# Mutational analysis of a minibinder against the ribonuclease VapC

The target is the bacterial ribonuclease VapC, represented by this sequence: MFVDASALVAMLTNEDDAADLAQRLSQTSKRLTTPIAIFETAAAVARVLDLPFDEAREAVETFLQLLNVQVLALPPRASTLALEAFERYGKGRGHPAQLNMGACFSYACARYYRMPLLYKCDDLRQTDIERG

The starting minibinder has 94 residues: SRIRRRRRAISAARSGLNRLKDWPNLTPEEIEELLAEAKDVAERLKELLEEEEEEDDDEEDEEERREVRRLVRYFPRLLSVIIVFLSSYRAQQQ

Predicted complex (target, then binder):
Amino acid sequence: MFVDASALVAMLTNEDDAADLAQRLSQTSKRLTTPIAIFETAAAVARVLDLPFDEAREAVETFLQLLNVQVLALPPRASTLALEAFERYGKGRGHPAQLNMGACFSYACARYYRMPLLYKCDDLRQTDIERG
Amino acid sequence: SRIRRRRRAISAARSGLNRLKDWPNLTPEEIEELLAEAKDVAERLKELLEEEEEEDDDEEDEEERREVRRLVRYFPRLLSVIIVFLSSYRAQQQ
């Protein structure tokens, strides 16, 4: 299962569906994310929880360790797939999904590894990605 | 002394989470014990969050009080999510 920043933020900031996301994530033995998702999550957590950036980064790192989520290097083909996702679903491209860069890379990596994507955002819901 | 009690509870939460990082190498009994401890610490932090802050602690400043308040609010929520994750994982291993 590939994990988008929106799901990590939801769990770390205890949004309404944090428990459901954690339960769904526990049901798989292979949990993956990207360095881009880490950056996006730390920035959002720092803002939402009013934490210094160093503390937000540590919180994300600790959380990934506790959930046994592997961080993968971006494969070179991820750039092609992310650009295709942006062309189809990107912000300002006329599609209601309005994906930002981070969402495009989450989409691309889930497609590349042929895995469902765990997320909590209306943007990714409006794409054809298999939801985890 | 309220800030000191809160700091001790925060330290207990950090210690519990650090020990739980090794959960793939722990026995089911060890995980159960750590989860029970995590639940107790989370309840303690929730109790401390409901208490009013006092301004009679000479060693605290405004920034320190804000940091401690954020952490007392944050850690029980993190512990709750980790407890759900590990409890759900263990239920599937039966």
């Amino acid at each position: 299962m590939f994990v988008d920043a929106s799901a990590l933020v939801a769990m770390l900031t205890n949004e309404d569906d944090a428990a459901d996301l954690a339960q769904r994530l526990s049901q798989t033995s292979k949990r993956l994310t990207t360095p881009i998702a880490i950056f996006e999550t730390a920035a959002a957590v720092a803002r939402v929880l009013d934490l210094p950036f160093d503390e937000a980064r540590e919180a994300v790192e600790t959380f990934l360790q506790l959930l046994n989520v592997q961080v993968l290097a971006l494969p070179p083909r991820a750039s092609t797939l992310a650009l295709e996702a942006f062309e189809r679903y990107g912000k300002g491209r006329g599609h209601p999904a309005q994906l930002n860069m981070g969402a495009c890379f989450s989409y691309a990596c889930a497609r590349y590894y042929r895995m469902p994507l765990l997320y909590k955002c209306d943007d990714l819901r409006q794409t054809d990605i298999e939801r985890g | 002394s309220r800030i000191r009690r809160r700091r001790r509870a925060i330290s207990a939460a950090r210690s519990g989470l650090n020990r739980l990082k090794d959960w793939p190498n722990l026995t089911p009994e060890e995980i159960e014990e750590l989860l029970a401890e995590a639940k107790d610490v989370a309840e303690r932090l929730k109790e401390l969050l409901e208490e009013e802050e006092e301004e009679d602690d000479d060693e605290e400043d405004e920034e320190e009080r804000r940091e401690v308040r954020r952490l007392v609010r944050y850690f029980p929520r993190l512990l709750s999510v980790i407890i759900v994750f590990l409890s759900s994982y263990r239920a599937q291993q039966q």

The modelled site is largely helical. Target residues M11, L25, F63, L66 and L67 form a nonpolar surface, bordered by Q23, S26, Q27 and R31 in one region and by the L49–P52 segment and the acidic E55 and E58 in another. The binder lays its third helix across this surface, while its first helix meets target T62, Q65 and L66.

All structures and outcomes described here are model predictions, and none has been tested by experiment. Each design is compared with its parent, the best sequence up to that point. Mutations always refer to the binder.

## E67L

The binder carrying E67L is predicted to outperform its parent in binding VapC. The original glutamate, in the third helix, lies close to target E55, whereas leucine rests against target P52. Binder R14 also gains salt bridges to target E55 and E58. Exchanging charge repulsion for a nonpolar contact plausibly explains the gain, and this design becomes the parent.

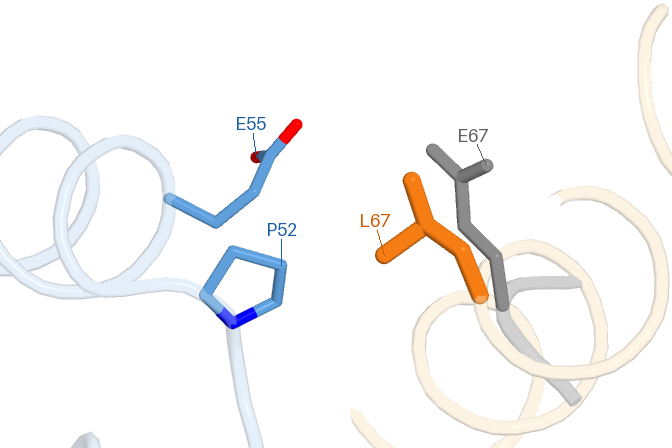
E67L beside target P52 and E55, with the old side chain in gray, the new one in orange and target residues in blue. Throughout, dashed lines are the polar contacts of just the one model drawn; only those that persist from model to model count as bonds in the text.

## E52M/I82M

Introducing E52M/I82M is expected to lower binding. Binder position 52 lies in a loop and makes no persistent target contact with either side chain. In the third helix, isoleucine 82 meets target F63 and L66, while methionine meets L66 and L67. Losing F63 may matter, but the two mutations cannot be separated, and the parent stays.

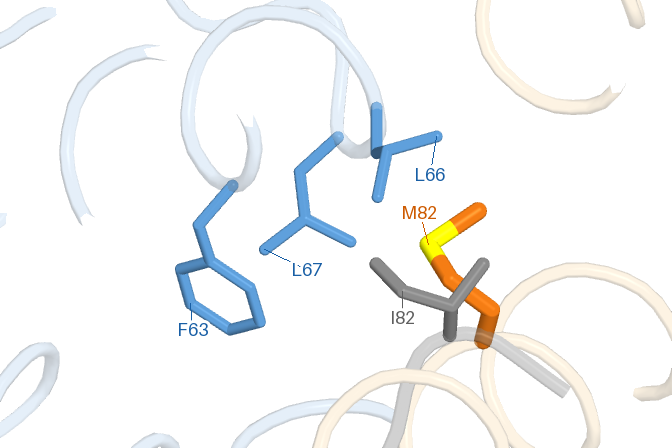
I82M with target F63, L66 and L67.

## L17R/S88F

It would seem that L17R/S88F leaves predicted affinity far lower. In the parent, binder L17 of the first helix lies against target L66, and binder S88 of the third against target Q23. The variant has no reliable pose, so its contacts are unknown. A charge beside leucine or a bulky ring replacing serine could each be disruptive, and the pair is discarded.

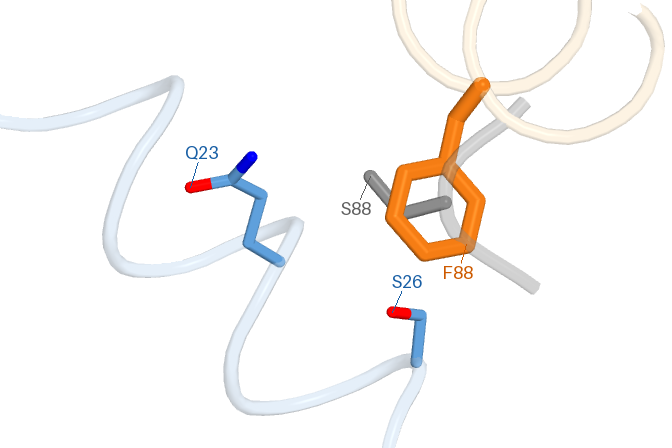
S88F near target Q23 and S26, with the variant laid onto the earlier design's pose.

## L78M/Y89W

With L78M/Y89W, the binder is computed to bind better than its parent. Leucine 78 contacts target F63, and the longer, more flexible methionine extends to A59 and L66 as well. Position 89, also in the third helix, only grazes target S26 with either ring. Broader nonpolar packing at 78 is the likelier explanation, although it is not isolated. Both mutations are carried forward, despite the loss of binder R14's salt bridges.

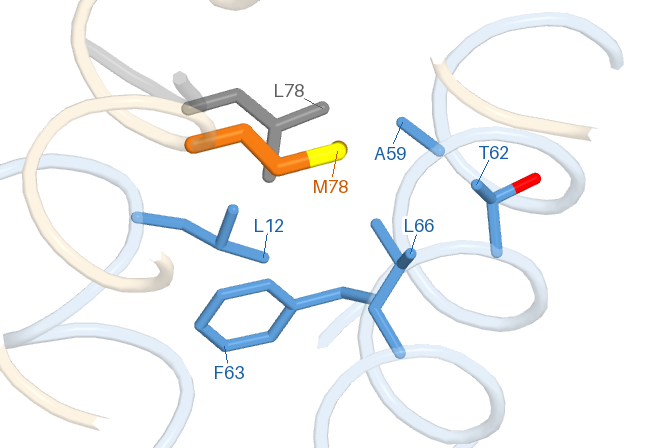
L78M among target L12, A59, T62, F63 and L66.

## K21Y/V81I

K21Y/V81I is predicted to reduce binding sharply. Binder K21, in the first helix, lies along target T62, Q65 and L66 and hydrogen-bonds to Q65; tyrosine loses both that bond and T62. At 81, in the third helix, isoleucine keeps valine's contacts with target M11 and F63 and adds A18. The lost contacts point tentatively to K21Y, and neither mutation is kept.

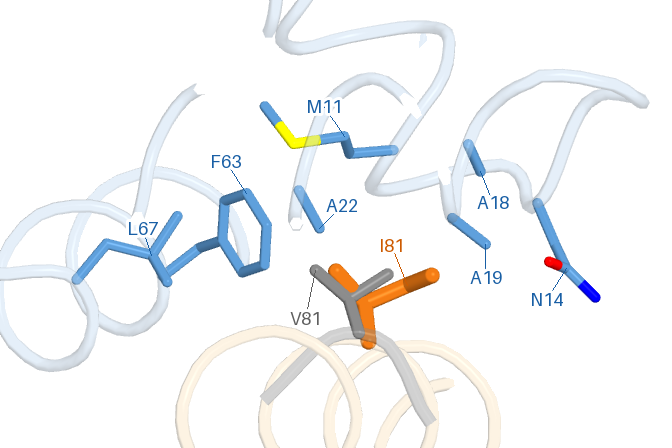
V81I with target M11, A18 and F63.

## F85M

Modelled affinity appears far lower with F85M. The phenylalanine, in the third helix, sits among target L25, S26, R31 and L67, whereas methionine retains only S26 and L67. This single mutation suggests that a broad, rigid ring fills the space in a way a flexible nonpolar chain cannot. The parent is retained.

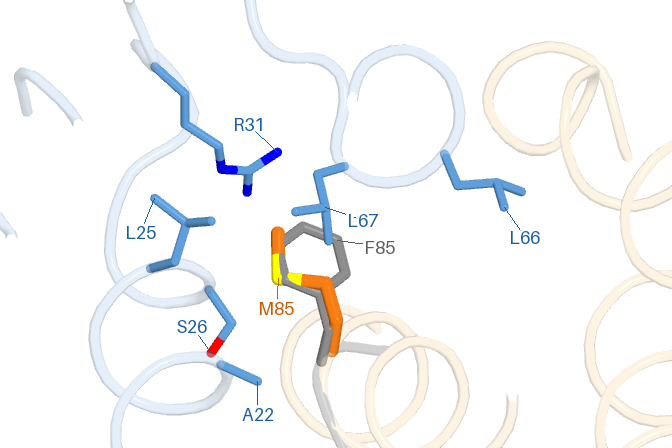
F85M with target L25, S26, R31 and L67.

## L20H/R70F

The L20H/R70F binder is expected to fall far short of its parent. Binder L20, in the first helix, only brushes target L66, while binder R70, in the third, lies against target L51 and P52 and forms a salt bridge with E55. Phenylalanine cannot make that bridge, and histidine might disturb the binder's own packing. Without a dependable pose the cause remains open, and the design is dropped.

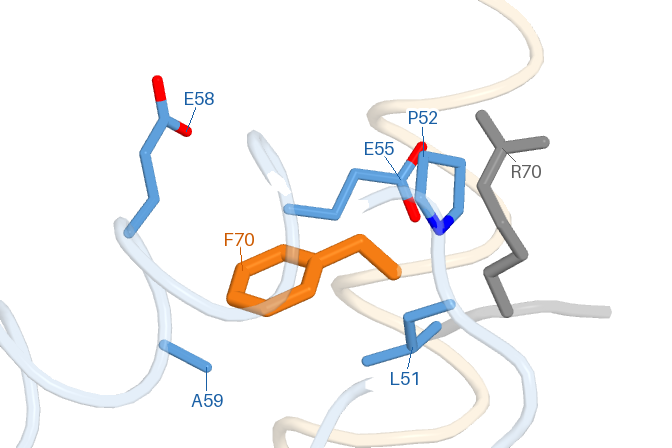
R70F near target L51, P52 and E55.

## V81W/F85K

Introducing V81W/F85K should, by prediction, greatly weaken binding. The parent's V81 contacts target M11 and F63, and its F85 lies one helical turn away. No trustworthy pose emerges for the variant. Tryptophan may be too large, and lysine replaces the ring with a positive charge near target R31 and two leucines. Neither is adopted.

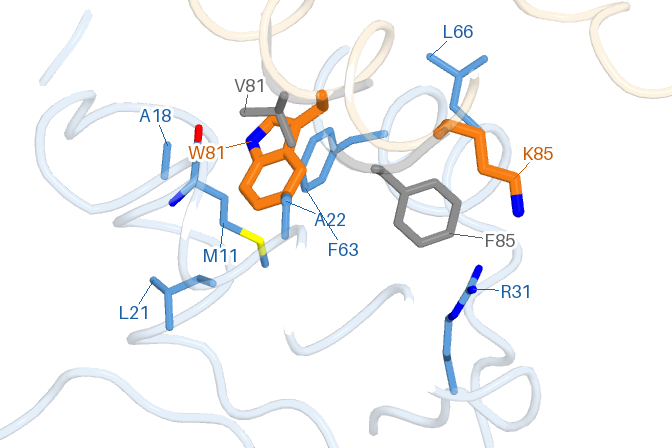
V81W/F85K with target M11, A22, R31 and F63.

## R77N

It would seem that R77N leaves computed affinity where it was. The arginine, in the third helix, rests on target T13; the shorter asparagine contacts target L12 and hydrogen-bonds to its backbone. Binder Y74 gains a hydrogen bond to target E55, while binder M78 loses L66. These exchanges may balance, and the parent is unchanged.

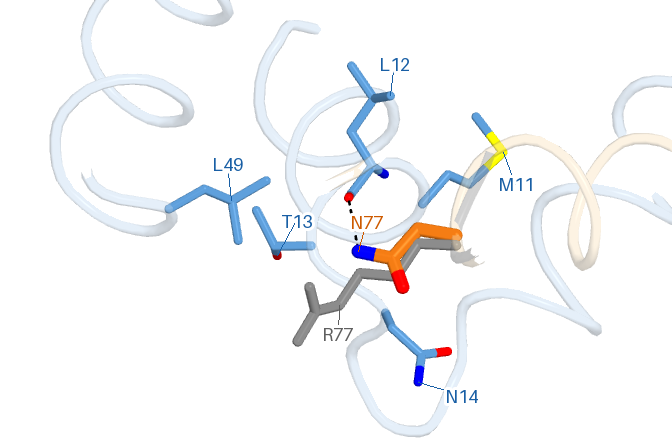
R77N beside target L12, T13 and N14.

## R70K/V81P

The binder carrying R70K/V81P is predicted to underperform its parent. Lysine 70 leaves target L51, P52 and E55 to pair with D50, and binder R73 loses its hydrogen bond to the D50 backbone. Proline 81 still meets target M11 and F63, but lacks the amide hydrogen that supports a helix. Either change could be costly, and both are set aside.

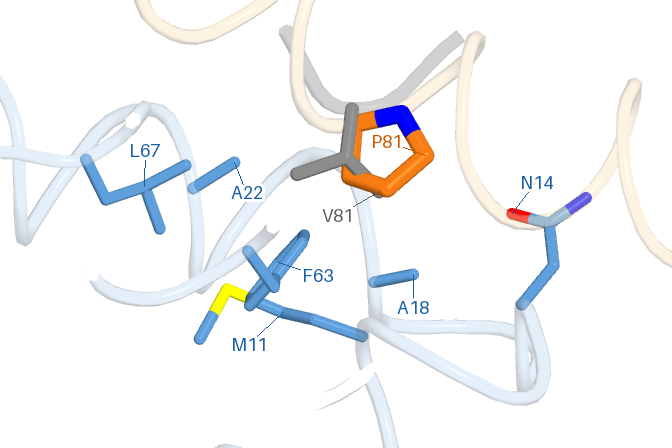
V81P with target M11, F63 and L67.

## V81A/Q92A

Introducing V81A/Q92A is expected to leave binding intact. Alanine 81 keeps target F63 but no longer reaches M11. Near the binder's C-terminus, alanine 92 gives up the glutamine's hydrogen bonds to target S26 and its contact with Q27. Those interactions seem dispensable, perhaps helped by binder I82 regaining F63. With no clear gain, the parent stays.

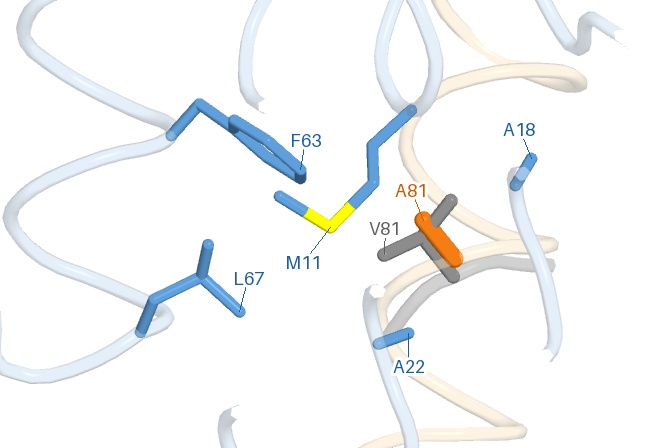
V81A with target M11, A22 and F63.

## F85T

F85T appears to leave predicted affinity much lower, and no reliable pose is found. Threonine is small, polar and poorly suited to helices, and it is unlikely to span the space between target L25, R31 and L67. Like F85M, this discarded mutation argues for an aromatic ring here.

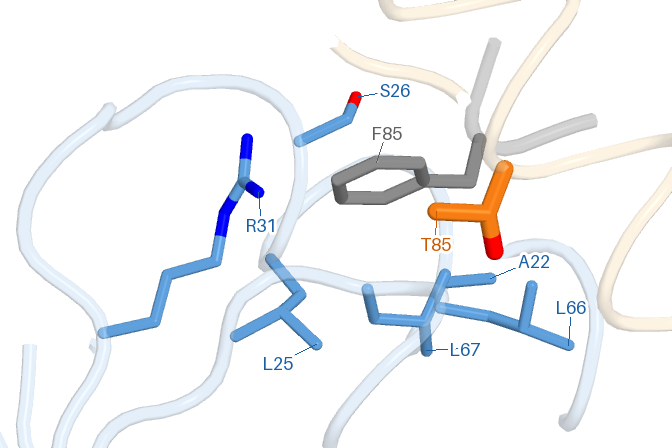
F85T with target L25, S26, R31 and L67.

## K21R/F85L

With K21R/F85L, computed binding falls far below the parent's. Arginine keeps the charge of the lysine that bonds to target Q65, and leucine keeps position 85 nonpolar, yet the complex cannot be modelled with confidence. The earlier single mutations at 85 make loss of the ring the main suspect, without clearing K21R. The parent remains.

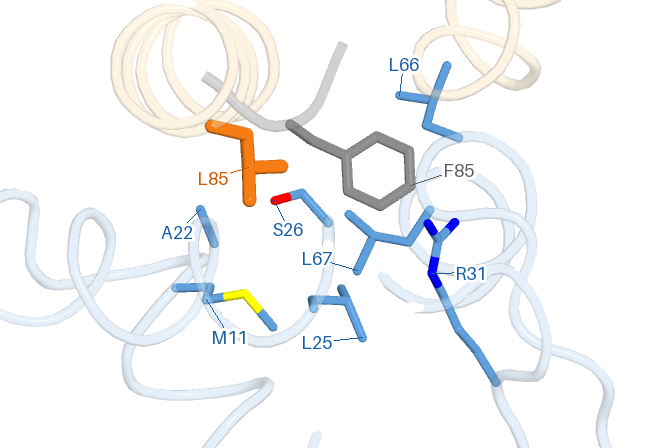
F85L with target L25, S26, R31 and L67.

## E54R

Introducing E54R is predicted to leave binding much the same. Binder position 54 lies in a loop, and neither side chain makes a lasting target contact, which probably explains why a charge reversal matters so little. The mutation is not carried forward.

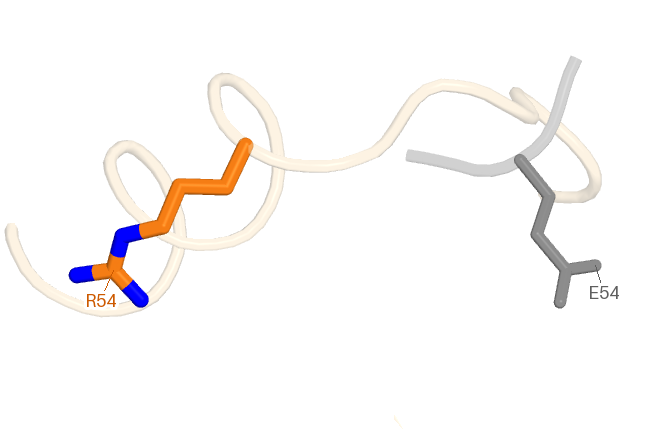
E54R, with the old binder laid onto the new pose and no target residue close enough to be drawn.

## R70S/R77N

It would seem that R70S/R77N leaves modelled affinity higher. Serine 70 still touches target E55 but gives up the salt bridge and the contacts with L51 and P52. Asparagine 77 again bonds to the backbone of target L12. Elsewhere, binder R14 recovers its salt bridge to target E58, and binder L17 and V81 gain target L66 and L67, respectively.

Since R77N alone makes little difference in the same parent, the gain appears to require R70S, by itself or in combination. The serine's own contacts do not explain it, though a smaller residue may let the helices settle more closely. This design becomes the parent.

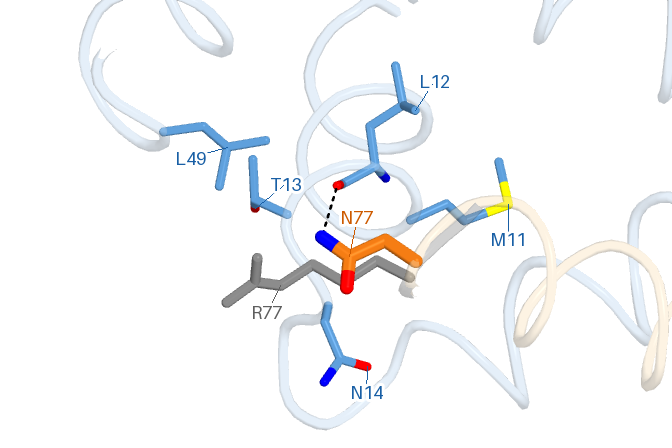
R77N, from the R70S/R77N design, beside target L12, T13 and N14.

## V81F/I82M

The binder carrying V81F/I82M is predicted to match its parent. Phenylalanine 81 retains target M11, F63 and L67 and reaches L21, A22 and L25, while methionine 82 adds target L67 to L66. The site evidently has room for a ring at 81, but the wider contact brings no net benefit in this pair, and the parent stays.

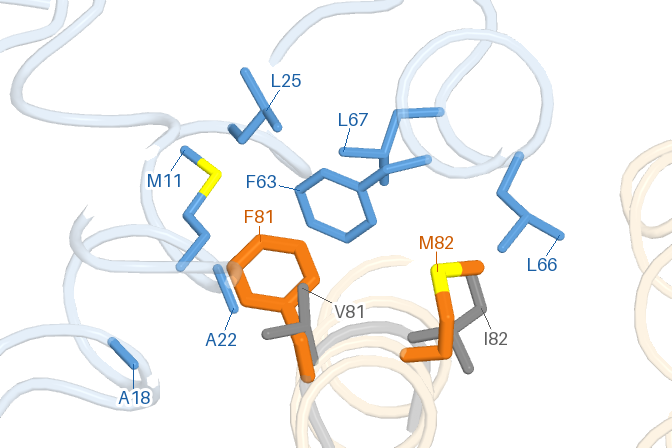
V81F/I82M with target M11, A22, L25, F63, L66 and L67.

## R73K/V81A

Introducing R73K/V81A is expected to preserve binding. In the third helix, lysine 73 loses the arginine's salt bridge to target D50, but keeps the bond to its backbone and adds one to that of L49. Alanine 81 retains only target F63. Backbone bonding may offset the lost bridge, and a small residue at 81 is again tolerated. The parent is kept.

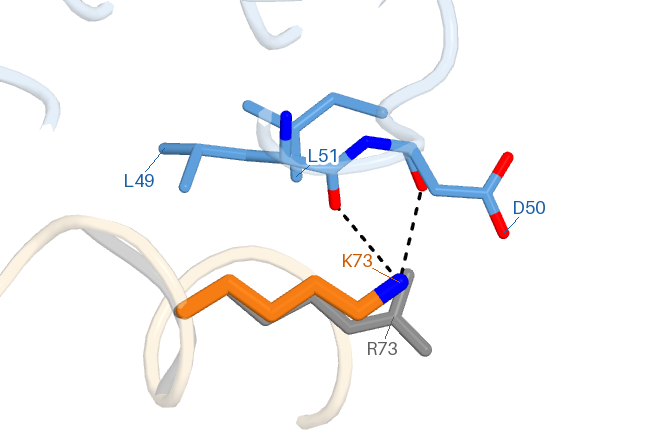
R73K beside target L49, D50 and L51.

## R66K/F85Y

Predicted affinity seems unchanged by R66K/F85Y. Binder R66, in the third helix, only skims target P52, D54 and E55, and lysine makes no steady contact. Tyrosine 85 keeps the phenylalanine's contacts, adds target A22 and hydrogen-bonds to R31 and the L67 backbone. Its tolerance supports the importance of the ring, but the added bonds yield no net gain and the parent stands.

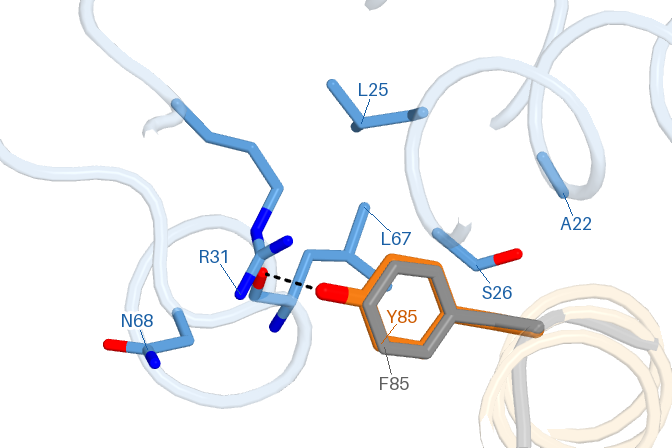
F85Y with target A22, L25, S26, R31 and L67.

## W89L

The W89L binder is computed to bind about as well as its parent. Tryptophan barely reaches target S26 and R31, whereas leucine rests against S26. The large ring thus seems unnecessary, consistent with L78M having supplied the earlier gain of L78M/Y89W. The parent is retained.

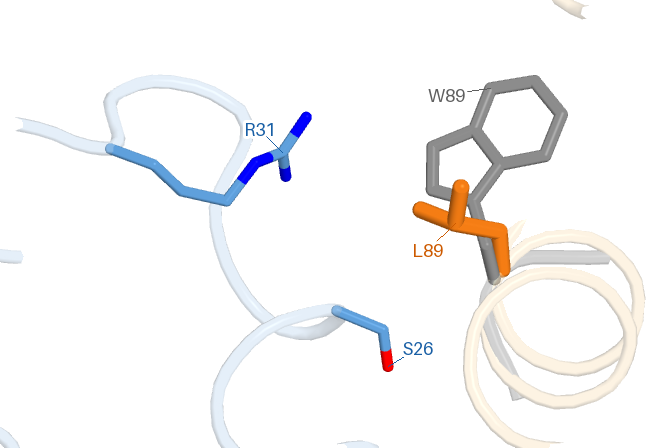
W89L beside target S26 and R31.

## The resulting design

The best design carries E67L/R70S/R77N/L78M/Y89W. It has a confidently modelled interface and is predicted to bind far better than the starting binder.

Its sequence is: SRIRRRRRAISAARSGLNRLKDWPNLTPEEIEELLAEAKDVAERLKELLEEEEEEDDDEEDEEERRLVRSLVRYFPNMLSVIIVFLSSWRAQQQ

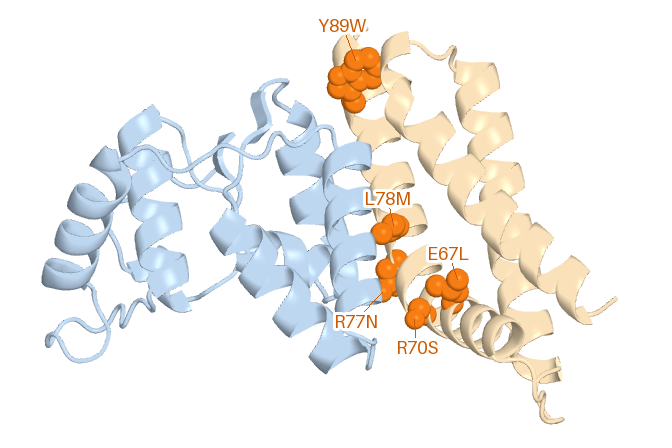
The final complex, with the target in pale blue, the binder in pale orange and side chains that differ from the start as orange spheres.

## What VapC wants from a binder

The predictions favor a helix that presents nonpolar side chains at binder positions 78, 81, 82 and 85 to the surface around target F63, L66 and L67. Position 85 is the most demanding: phenylalanine or tyrosine suits the space beside target L25 and R31, and every design without a ring there fares far worse. Methionine is favored at 78, with isoleucine retained at 82. Position 81 accepts alanine, valine or phenylalanine, while isoleucine, proline and tryptophan appear only in weaker double mutants and cannot be judged alone.

Near the acidic border, the models favor leucine over glutamate at binder 67, and serine at 70 together with asparagine at 77. Arginine or lysine at 73 can engage the backbone of target D50. In the first helix, L17 and K21 are best kept against target T62, Q65 and L66, although the evidence comes only from paired mutations. Binder positions 54, 66, 89 and 92 appear permissive.

The main things to avoid are a negative charge beside target E55, loss of the ring at binder 85 and, more tentatively, proline in the contacting helix.